Designing a nanobody against ribosome hibernation promoting factor

How can a binder cover nonpolar side chains when charged ones lie right beside them? The ribosome hibernation promoting factor of a Verrucomicrobiales bacterium poses this problem on its β-strands, where phenylalanine and valine sit among lysine, arginine and glutamate. All structures and binding effects described here are computed, not measured.

Target sequence: MKLVLSTHKVTLSSALKSHVRHCIEKLDHQETHALKAFVNLERDHTGGSDRKYACTMKIALPGQNVVARDSESDLYAAIDLVTKKIQSQLRKRHNKFKAKNHKQAATAKRALRTMAA

Starting nanobody: QVQLVESGGGLVQAGGSLRLSCAASGNINDISVMGWYRQTPGSQRELVATIFGINYGGAGNTNYVDSVKGRFTISGDNAKNTVYLQMSSLKPEDTAVYYCNLRNFDVETPESYYYWGQGTQVTVSS

Modelled complex:
């Protein structure tokens, strides 16, 4: 999986790069069809000191992308939280695929009508 | 650039509902954050809710300030480049000017750009 890492008002140390790559490796093992990871790390939030750092992550996949963003007082915590949110979305996507293989199209058609309404 | 047009504010009784809309036009990147902020006179602008990427329907990519969780829902209609704030169980303390915000990210550089709406007044009477 290709990593695009950007920063704003954050010093990009080797430790920080390694942590991001470790998180991306976990996602890569979970989703083998992932093409690209975009990660933005920043400091300077309007939400006060307990939201000092933000992480934005996008995982490019065939069809529908998976995205998450969160803020914390600690940058590594923000990265970890976003990674967990992405992992949760990938699990739901995988479980939905397995359920679709064994479930009738009528359920999917009904859900689609409800979302369109 | 990006233009934001807010609508849906007004006067409502406590316990009532309103739906704010923010239509975005212009060059919106595939990685963007939209949100609603609110401000009362003499206070700083407060984050209310965010949705990451108006092109992705909103589910699972939203954040809320604790005081509105369970009462407000942010959502998007990517066909119209529009985000909504559905406000329910409104309280007098929700009275504020509500501002739409959009932040574009560049997918290949660390640059981002911020845009603000003009604001819409929400007044909740007791």
């Amino acid at each position: 999986m290709k990593l695009v890492l950007s920063t704003h008002k954050v010093t990009l140390s080797s430790a920080l790069k390694s942590h991001v790559r470790h998180c991306i490796e976990k996602l890569d093992h979970q989703e083998t069809h992932a093409l690209k990871a975009f990660v933005n790390l920043e400091r300077d939030h309007t939400g006060g000191s307990d939201r000092k750092y933000a992480c934005t992550m996008k995982i490019a996949l065939p069809g529908q992308n998976v995205v998450a963003r969160d803020s914390e007082s600690d940058l590594y915590a923000a990265i970890d939280l976003v990674t967990k949110k992405i992992q949760s979305q990938l699990r739901k996507r995988h479980n939905k695929f397995k359920a679709k293989n064994h479930k009738q199209a009528a359920t999917a058609k009904r859900a689609l009508r409800t979302m369109a309404a | 650039q990006v233009q934001l047009v807010e609508s849906g504010g007004g006067l409502v009784q406590a316990g009532g509902s309103l739906r704010l809309s923010c239509a975005a036009s212009g060059n919106i990147n595939d990685i963007s954050v939209m949100g609603w902020y609110r401000q009362t006179p003499g206070s700083q602008r407060e984050l209310v809710a965010t949705i990451f990427g108006i092109n992705y329907g909103g589910a699972g990519n939203t954040n809320y300030v604790d005081s509105v969780k369970g009462r407000f829902t942010i959502s998007g209609d990517n066909a119209k480049n529009t985000v909504y704030l559905q406000m329910s169980s409104l309280k007098p303390e929700d009275t504020a000017v509500y501002y739409c915000n959009l932040r574009n990210f560049d997918v290949e550089t660390p640059e981002s750009y911020y845009y603000w709406g003009q604001g819409t007044q929400v007044t909740v009477s007791s």

Numbering is sequential along each chain rather than by an antibody scheme. Each design is built from, and compared with, the best so far, called the working design. Mutations are always in the binder.

1. Q: What does Asp30→Leu/Tyr56→Phe do? A: Predicted binding is weaker, so the starting sequence remains the working design. Binder Asp30 in CDR1 grazes target Lys58, and binder Tyr56 in CDR2 rests against target Val67. The mutations remove a charge and a hydroxyl, but the variant cannot be placed reliably, leaving the cause open.

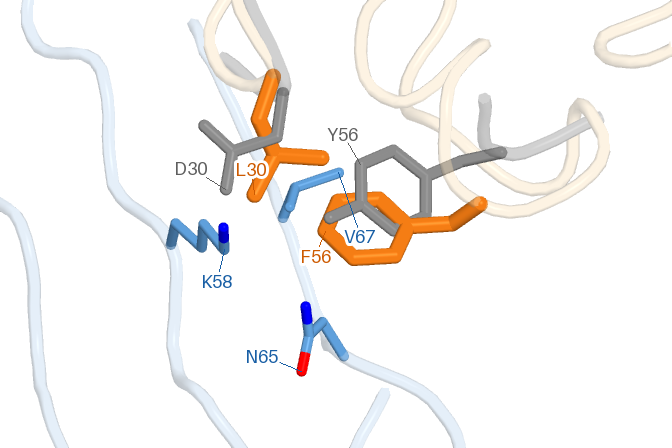
Asp30→Leu/Tyr56→Phe is overlaid on the earlier pose, with old side chains gray, new ones orange, and target Lys58, Asn65 and Val67 blue. The close-ups each come from a single predicted structure, whose polar contacts are dashed; only those that persist from model to model count as bonds in the text.

2. Q: How does Val107→Glu in CDR3 fare? A: It is predicted to stabilize the complex and is kept. Valine only brushes target Val4 and Phe38, whereas glutamate lies against target Lys58 and forms a salt bridge with it. Charge pairing plausibly helps, although the pose also shifts, adding contacts for binder Asp30 and Ile31.

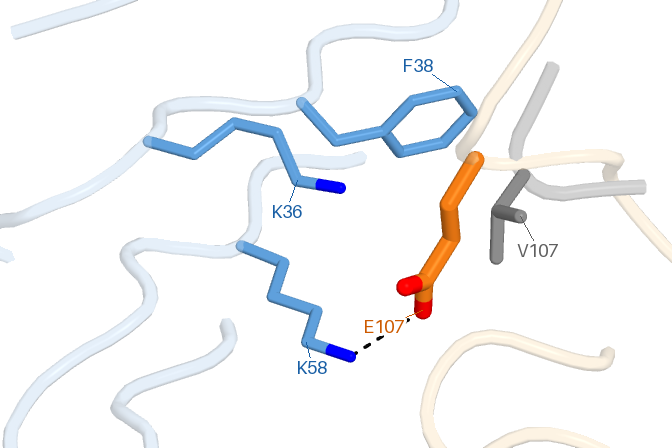
Val107→Glu is shown with target Lys36, Phe38 and Lys58.

3. Q: What follows from Arg103→Ala/Phe105→Trp in CDR3? A: Predicted affinity decreases sharply, and the pair is dropped. Binder Arg103 forms a salt bridge with target Glu42, while binder Phe105 covers target Phe38 and Asn40. No dependable pose emerges for the variant. Alanine cannot keep that bridge, but this design alone cannot assign blame.

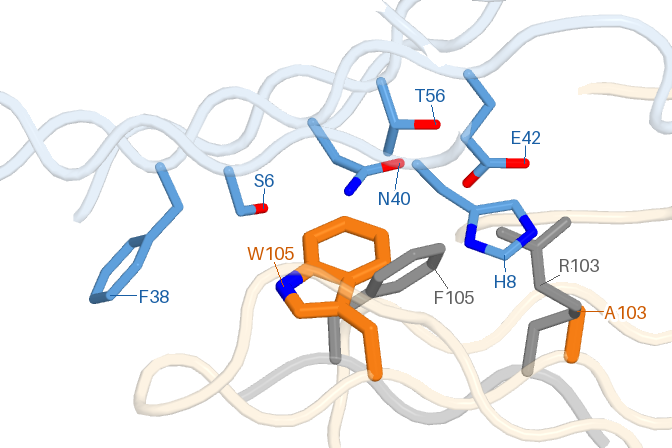
Arg103→Ala/Phe105→Trp appears with target Phe38, Asn40 and Glu42.

4. Q: What about Val33→Leu/Glu108→Asp? A: The pair is computed to be favorable and carries forward. In CDR1, leucine touches target Arg69 as valine does; in CDR3, the shorter acid preserves the salt bridge to target Lys36. Elsewhere, binder Ile31 leaves target Thr56, and binder Asn61 loses a hydrogen bond, so the contacts do not explain the gain.

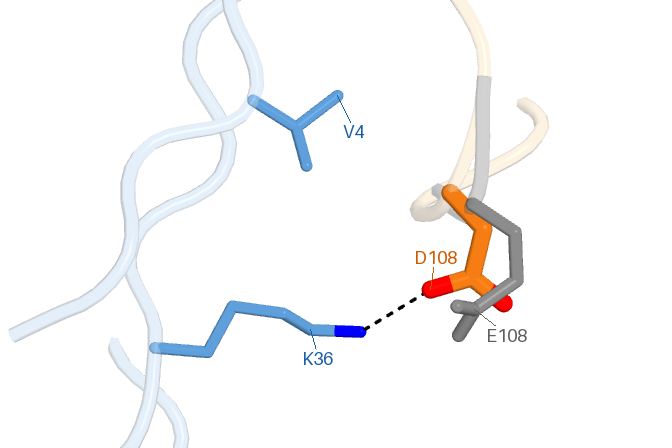
Glu108→Asp is drawn beside target Val4 and Lys36.

5. Q: How does Ile31→Tyr/Phe52→Arg compare? A: It underperforms badly in silico and is discarded. Binder Ile31 in CDR1 nestles against target Phe38, Lys58 and Val67, and binder Phe52 in CDR2 spans target Thr56, Val67, Ala68 and Arg69. The variant's placement is uncertain, so crowding by tyrosine and repulsion between the arginines are only possibilities.

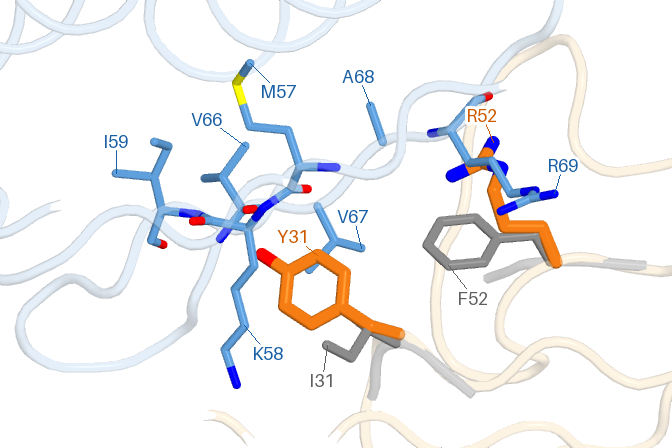
Ile31→Tyr/Phe52→Arg is overlaid on the earlier pose near target Lys58, Val67 and Arg69.

6. Q: What is the effect of Phe105→Trp/Glu107→Thr? A: Predicted binding is stronger, and both enter the working design. The larger ring retains contact with target Phe38 and Asn40. Threonine gives up the salt bridge but touches target Phe38 as well as Lys58. Binder Tyr56 also gains contact with target Val66 and a hydrogen bond to target Gln89. Neither mutation earns sole credit, though tolerance of tryptophan here points to Arg103→Ala as the likelier problem in design 3.

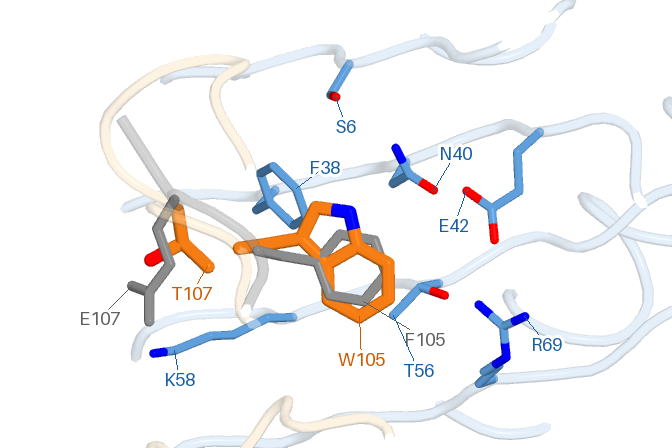
Phe105→Trp/Glu107→Thr is shown with target Phe38, Asn40 and Lys58.

7. Q: What happens with Phe52→Leu/Tyr114→Gly? A: Predicted affinity increases, and both are kept. Leucine holds target Thr56, Val67 and Ala68 but releases Arg69. In CDR3, tyrosine skims target His8, while glycine has no lasting partner. Binder Tyr56 loses contacts, but framework Tyr37 and Leu47 reach target Thr46, the leucine making a hydrogen bond between backbones. The benefit may come from this resettling.

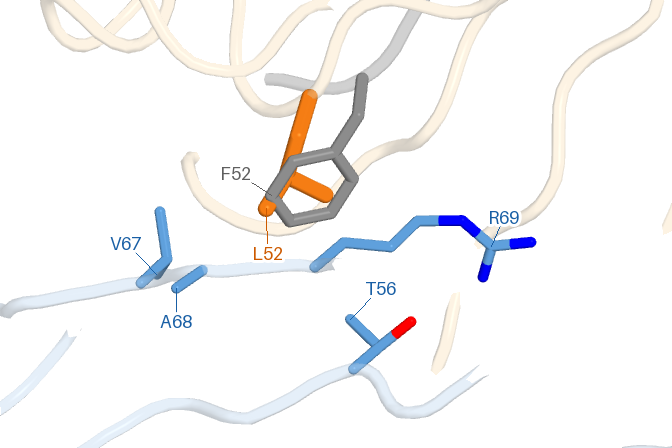
Phe52→Leu appears with target Thr56, Val67, Ala68 and Arg69.

8. Q: How does Thr107→Ser/Asp108→Gln fare? A: It is predicted to destabilize the complex greatly and is dropped. Threonine's contact with target Phe38 and aspartate's salt bridge to target Lys36 both vanish, and neither replacement finds a steady partner. The missing methyl group, the missing charge or both could be responsible.

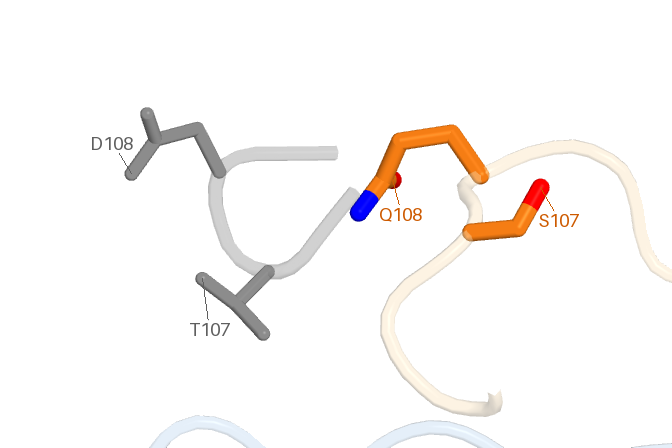
Thr107→Ser/Asp108→Gln is shown with the old binder overlaid on the new pose.

9. Q: What does Thr107→Glu do by itself? A: It is computed to be strongly unfavorable, so threonine stays. Both residues touch target Phe38, but glutamate now lacks the bridge to target Lys58 seen in design 2. Binder Asn61 and Tyr64 also lose hydrogen bonds. A reasonable inference is that a carboxylate pays here only when the pose supplies a positive partner.

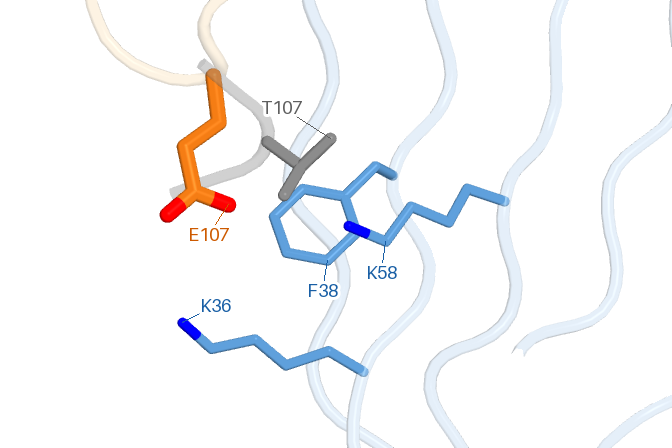
Thr107→Glu is drawn with target Lys36, Phe38 and Lys58.

10. Q: What comes of Ile31→Tyr/Leu52→Ile? A: Predicted binding is weaker, and neither is kept. Tyrosine retains target Lys58 and hydrogen-bonds to target Asn65, but abandons Phe38, Thr56 and Val67. Of leucine's target partners, isoleucine keeps only Val67. Binder Asp30 also loses its salt bridge to target Lys58 and hydrogen bond to target Asn65. The new polar contact apparently cannot repay these losses.

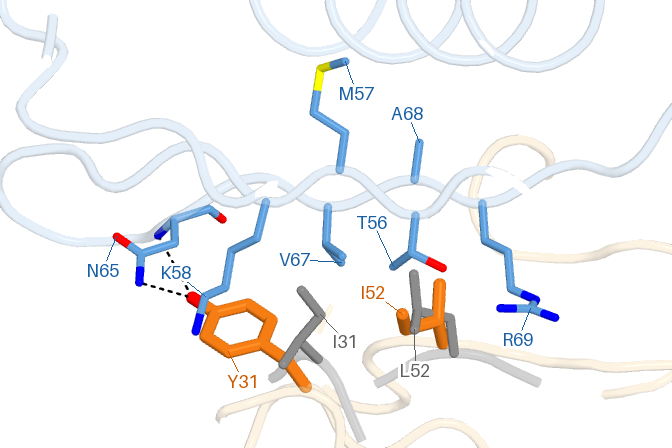
Ile31→Tyr/Leu52→Ile appears with target Thr56, Lys58, Asn65 and Val67.

11. Q: How does Leu33→Val/Thr107→Ser compare? A: It underperforms by a wide margin in silico and is set aside. The smaller side chains still touch target Arg69 and Phe38, respectively. However, binder Asp108 loses its bridge to target Lys36, and binder Pro110 its backbone hydrogen bond to target Ser6, suggesting an indirect cost through the seating of CDR3.

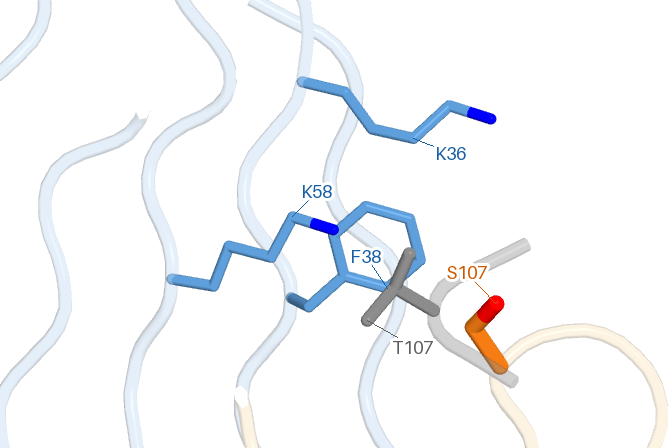
Thr107→Ser is shown beside target Lys36, Phe38 and Lys58.

12. Q: What about Asp30→Tyr/Thr107→Tyr? A: Predicted affinity decreases steeply, leaving the working design unchanged. Aspartate engages target Lys58 and Asn65, and threonine meets target Phe38; the variant has no trustworthy pose. Lost charge pairing and excess bulk are both plausible causes.

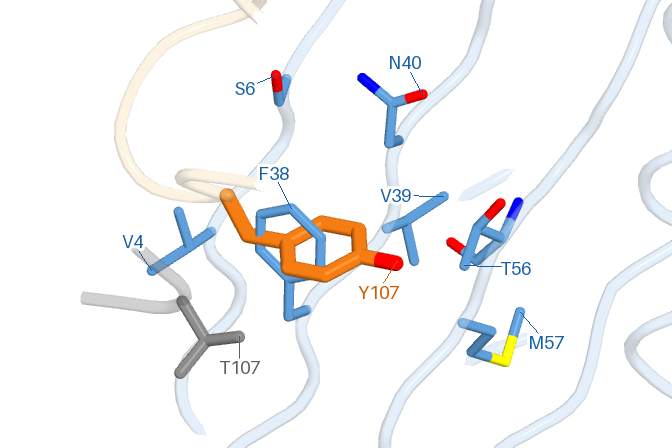
Thr107→Tyr is overlaid on the earlier pose near target Val4, Phe38 and Asn40.

13. Q: What follows from Asp30→Pro/Thr109→Ser? A: The pair is computed to be highly unfavorable and is discarded. Its binding geometry is unresolved. Binder Thr109 in CDR3 only skirts target Val4 and Phe38, so suspicion falls more on proline, which restricts the backbone and cannot replace aspartate's bonds to target Lys58 and Asn65. Neither mutation is tested alone.

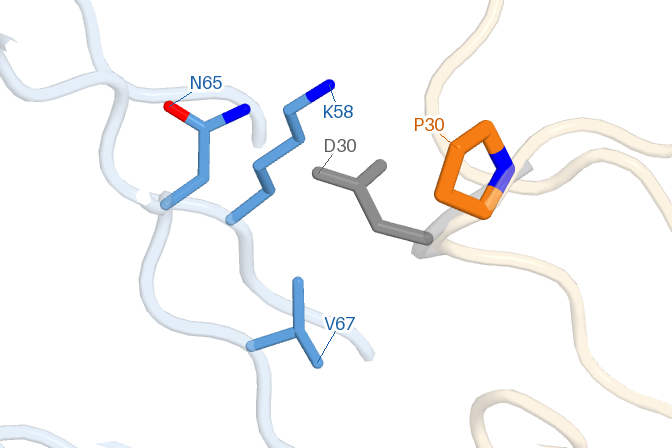
Asp30→Pro is overlaid on the earlier pose beside target Lys58, Asn65 and Val67.

14. Q: What does Thr107→Glu/Asp108→Glu do? A: Predicted binding is much weaker, and both are dropped. Binder position 107 still touches target Phe38, but position 108 loses its bridge to target Lys36. Glutamate makes that bridge before design 4, so its length alone is an unlikely explanation, and Thr107→Glu is already costly by itself.

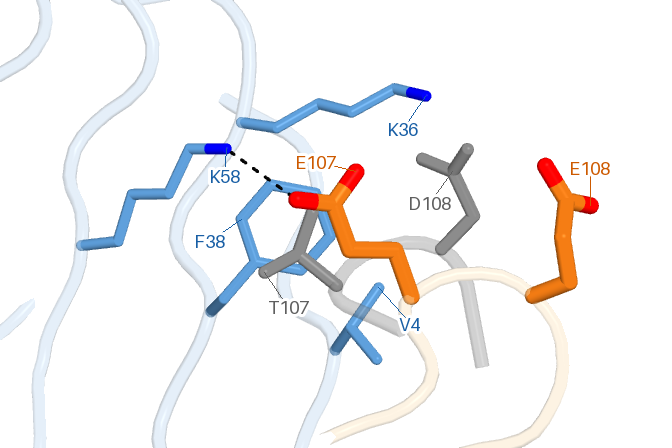
Thr107→Glu/Asp108→Glu appears with target Val4, Lys36, Phe38 and Lys58.

15. Q: How does Thr109→Lys/Pro110→Gln in CDR3 fare? A: It is predicted to destabilize the complex and is not kept. Lysine loses threonine's marginal contacts. Proline sits against target Ser6 and hydrogen-bonds to it through the backbone, whereas glutamine touches target Val4 instead. Proline's rigidity may help position that bond.

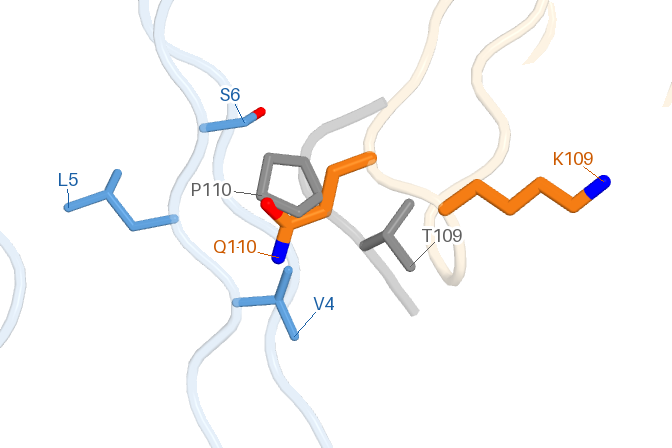
Thr109→Lys/Pro110→Gln is drawn with target Val4, Leu5 and Ser6.

16. Q: What is the effect of Trp105→Asn? A: Predicted affinity decreases greatly, so tryptophan stays. Its ring covers target Phe38, Asn40 and Thr56, while the variant cannot be positioned with confidence. A small polar amide probably cannot replace that broad aromatic surface.

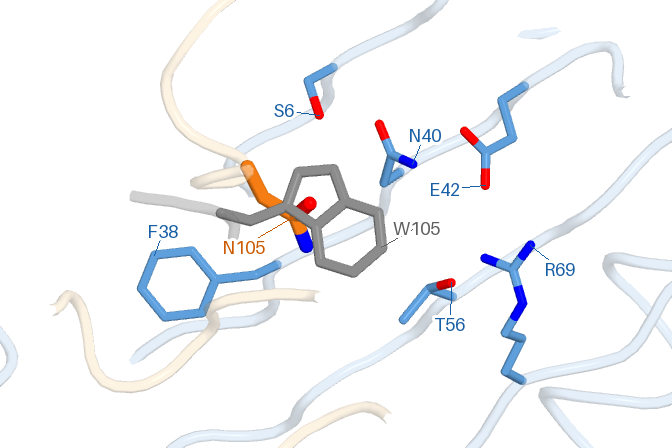
Trp105→Asn is shown with target Phe38, Asn40 and Thr56.

Design 7 is the best overall, carrying Val33→Leu/Phe52→Leu/Phe105→Trp/Val107→Thr/Glu108→Asp/Tyr114→Gly. It far outperforms the starting nanobody in silico, although its interface is predicted with only moderate confidence.

Final sequence: QVQLVESGGGLVQAGGSLRLSCAASGNINDISLMGWYRQTPGSQRELVATILGINYGGAGNTNYVDSVKGRFTISGDNAKNTVYLQMSSLKPEDTAVYYCNLRNWDTDTPESYGYWGQGTQVTVSS

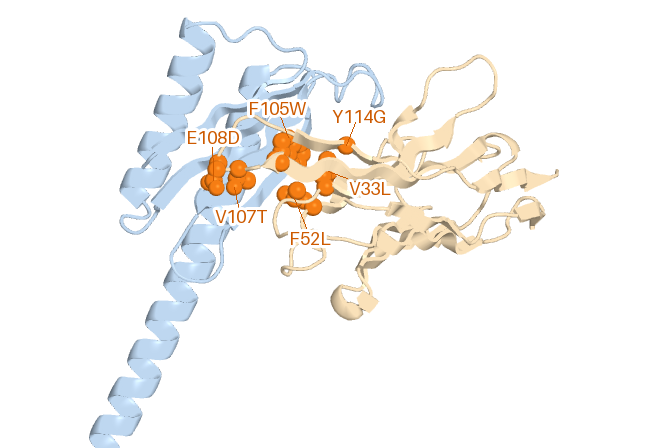
The final complex is shown with the target pale blue, the binder pale orange, and side chains that differ from the start as orange spheres.

The predictions favor a largely nonpolar center in the binder: a large aromatic at 105 over target Phe38, Asn40 and Thr56, aliphatic Ile31 and Leu52 around target Thr56 and Val67, and compact Thr107 beside target Phe38. Around it, they favor matched charges, with binder Asp30, Arg103 and Asp108 facing target Lys58, Glu42 and Lys36, respectively. Binder Leu33 meets target Arg69, binder Pro110 meets target Ser6, and the framework reaches the target's Thr46 loop.

They disfavor a small polar residue at binder position 105 and an unpaired acid at 107. On the less direct evidence of paired mutations, they also advise against removing the charges at 30, 103 and 108, or placing tyrosine at 31, arginine at 52, serine or tyrosine at 107, or glutamine at 110.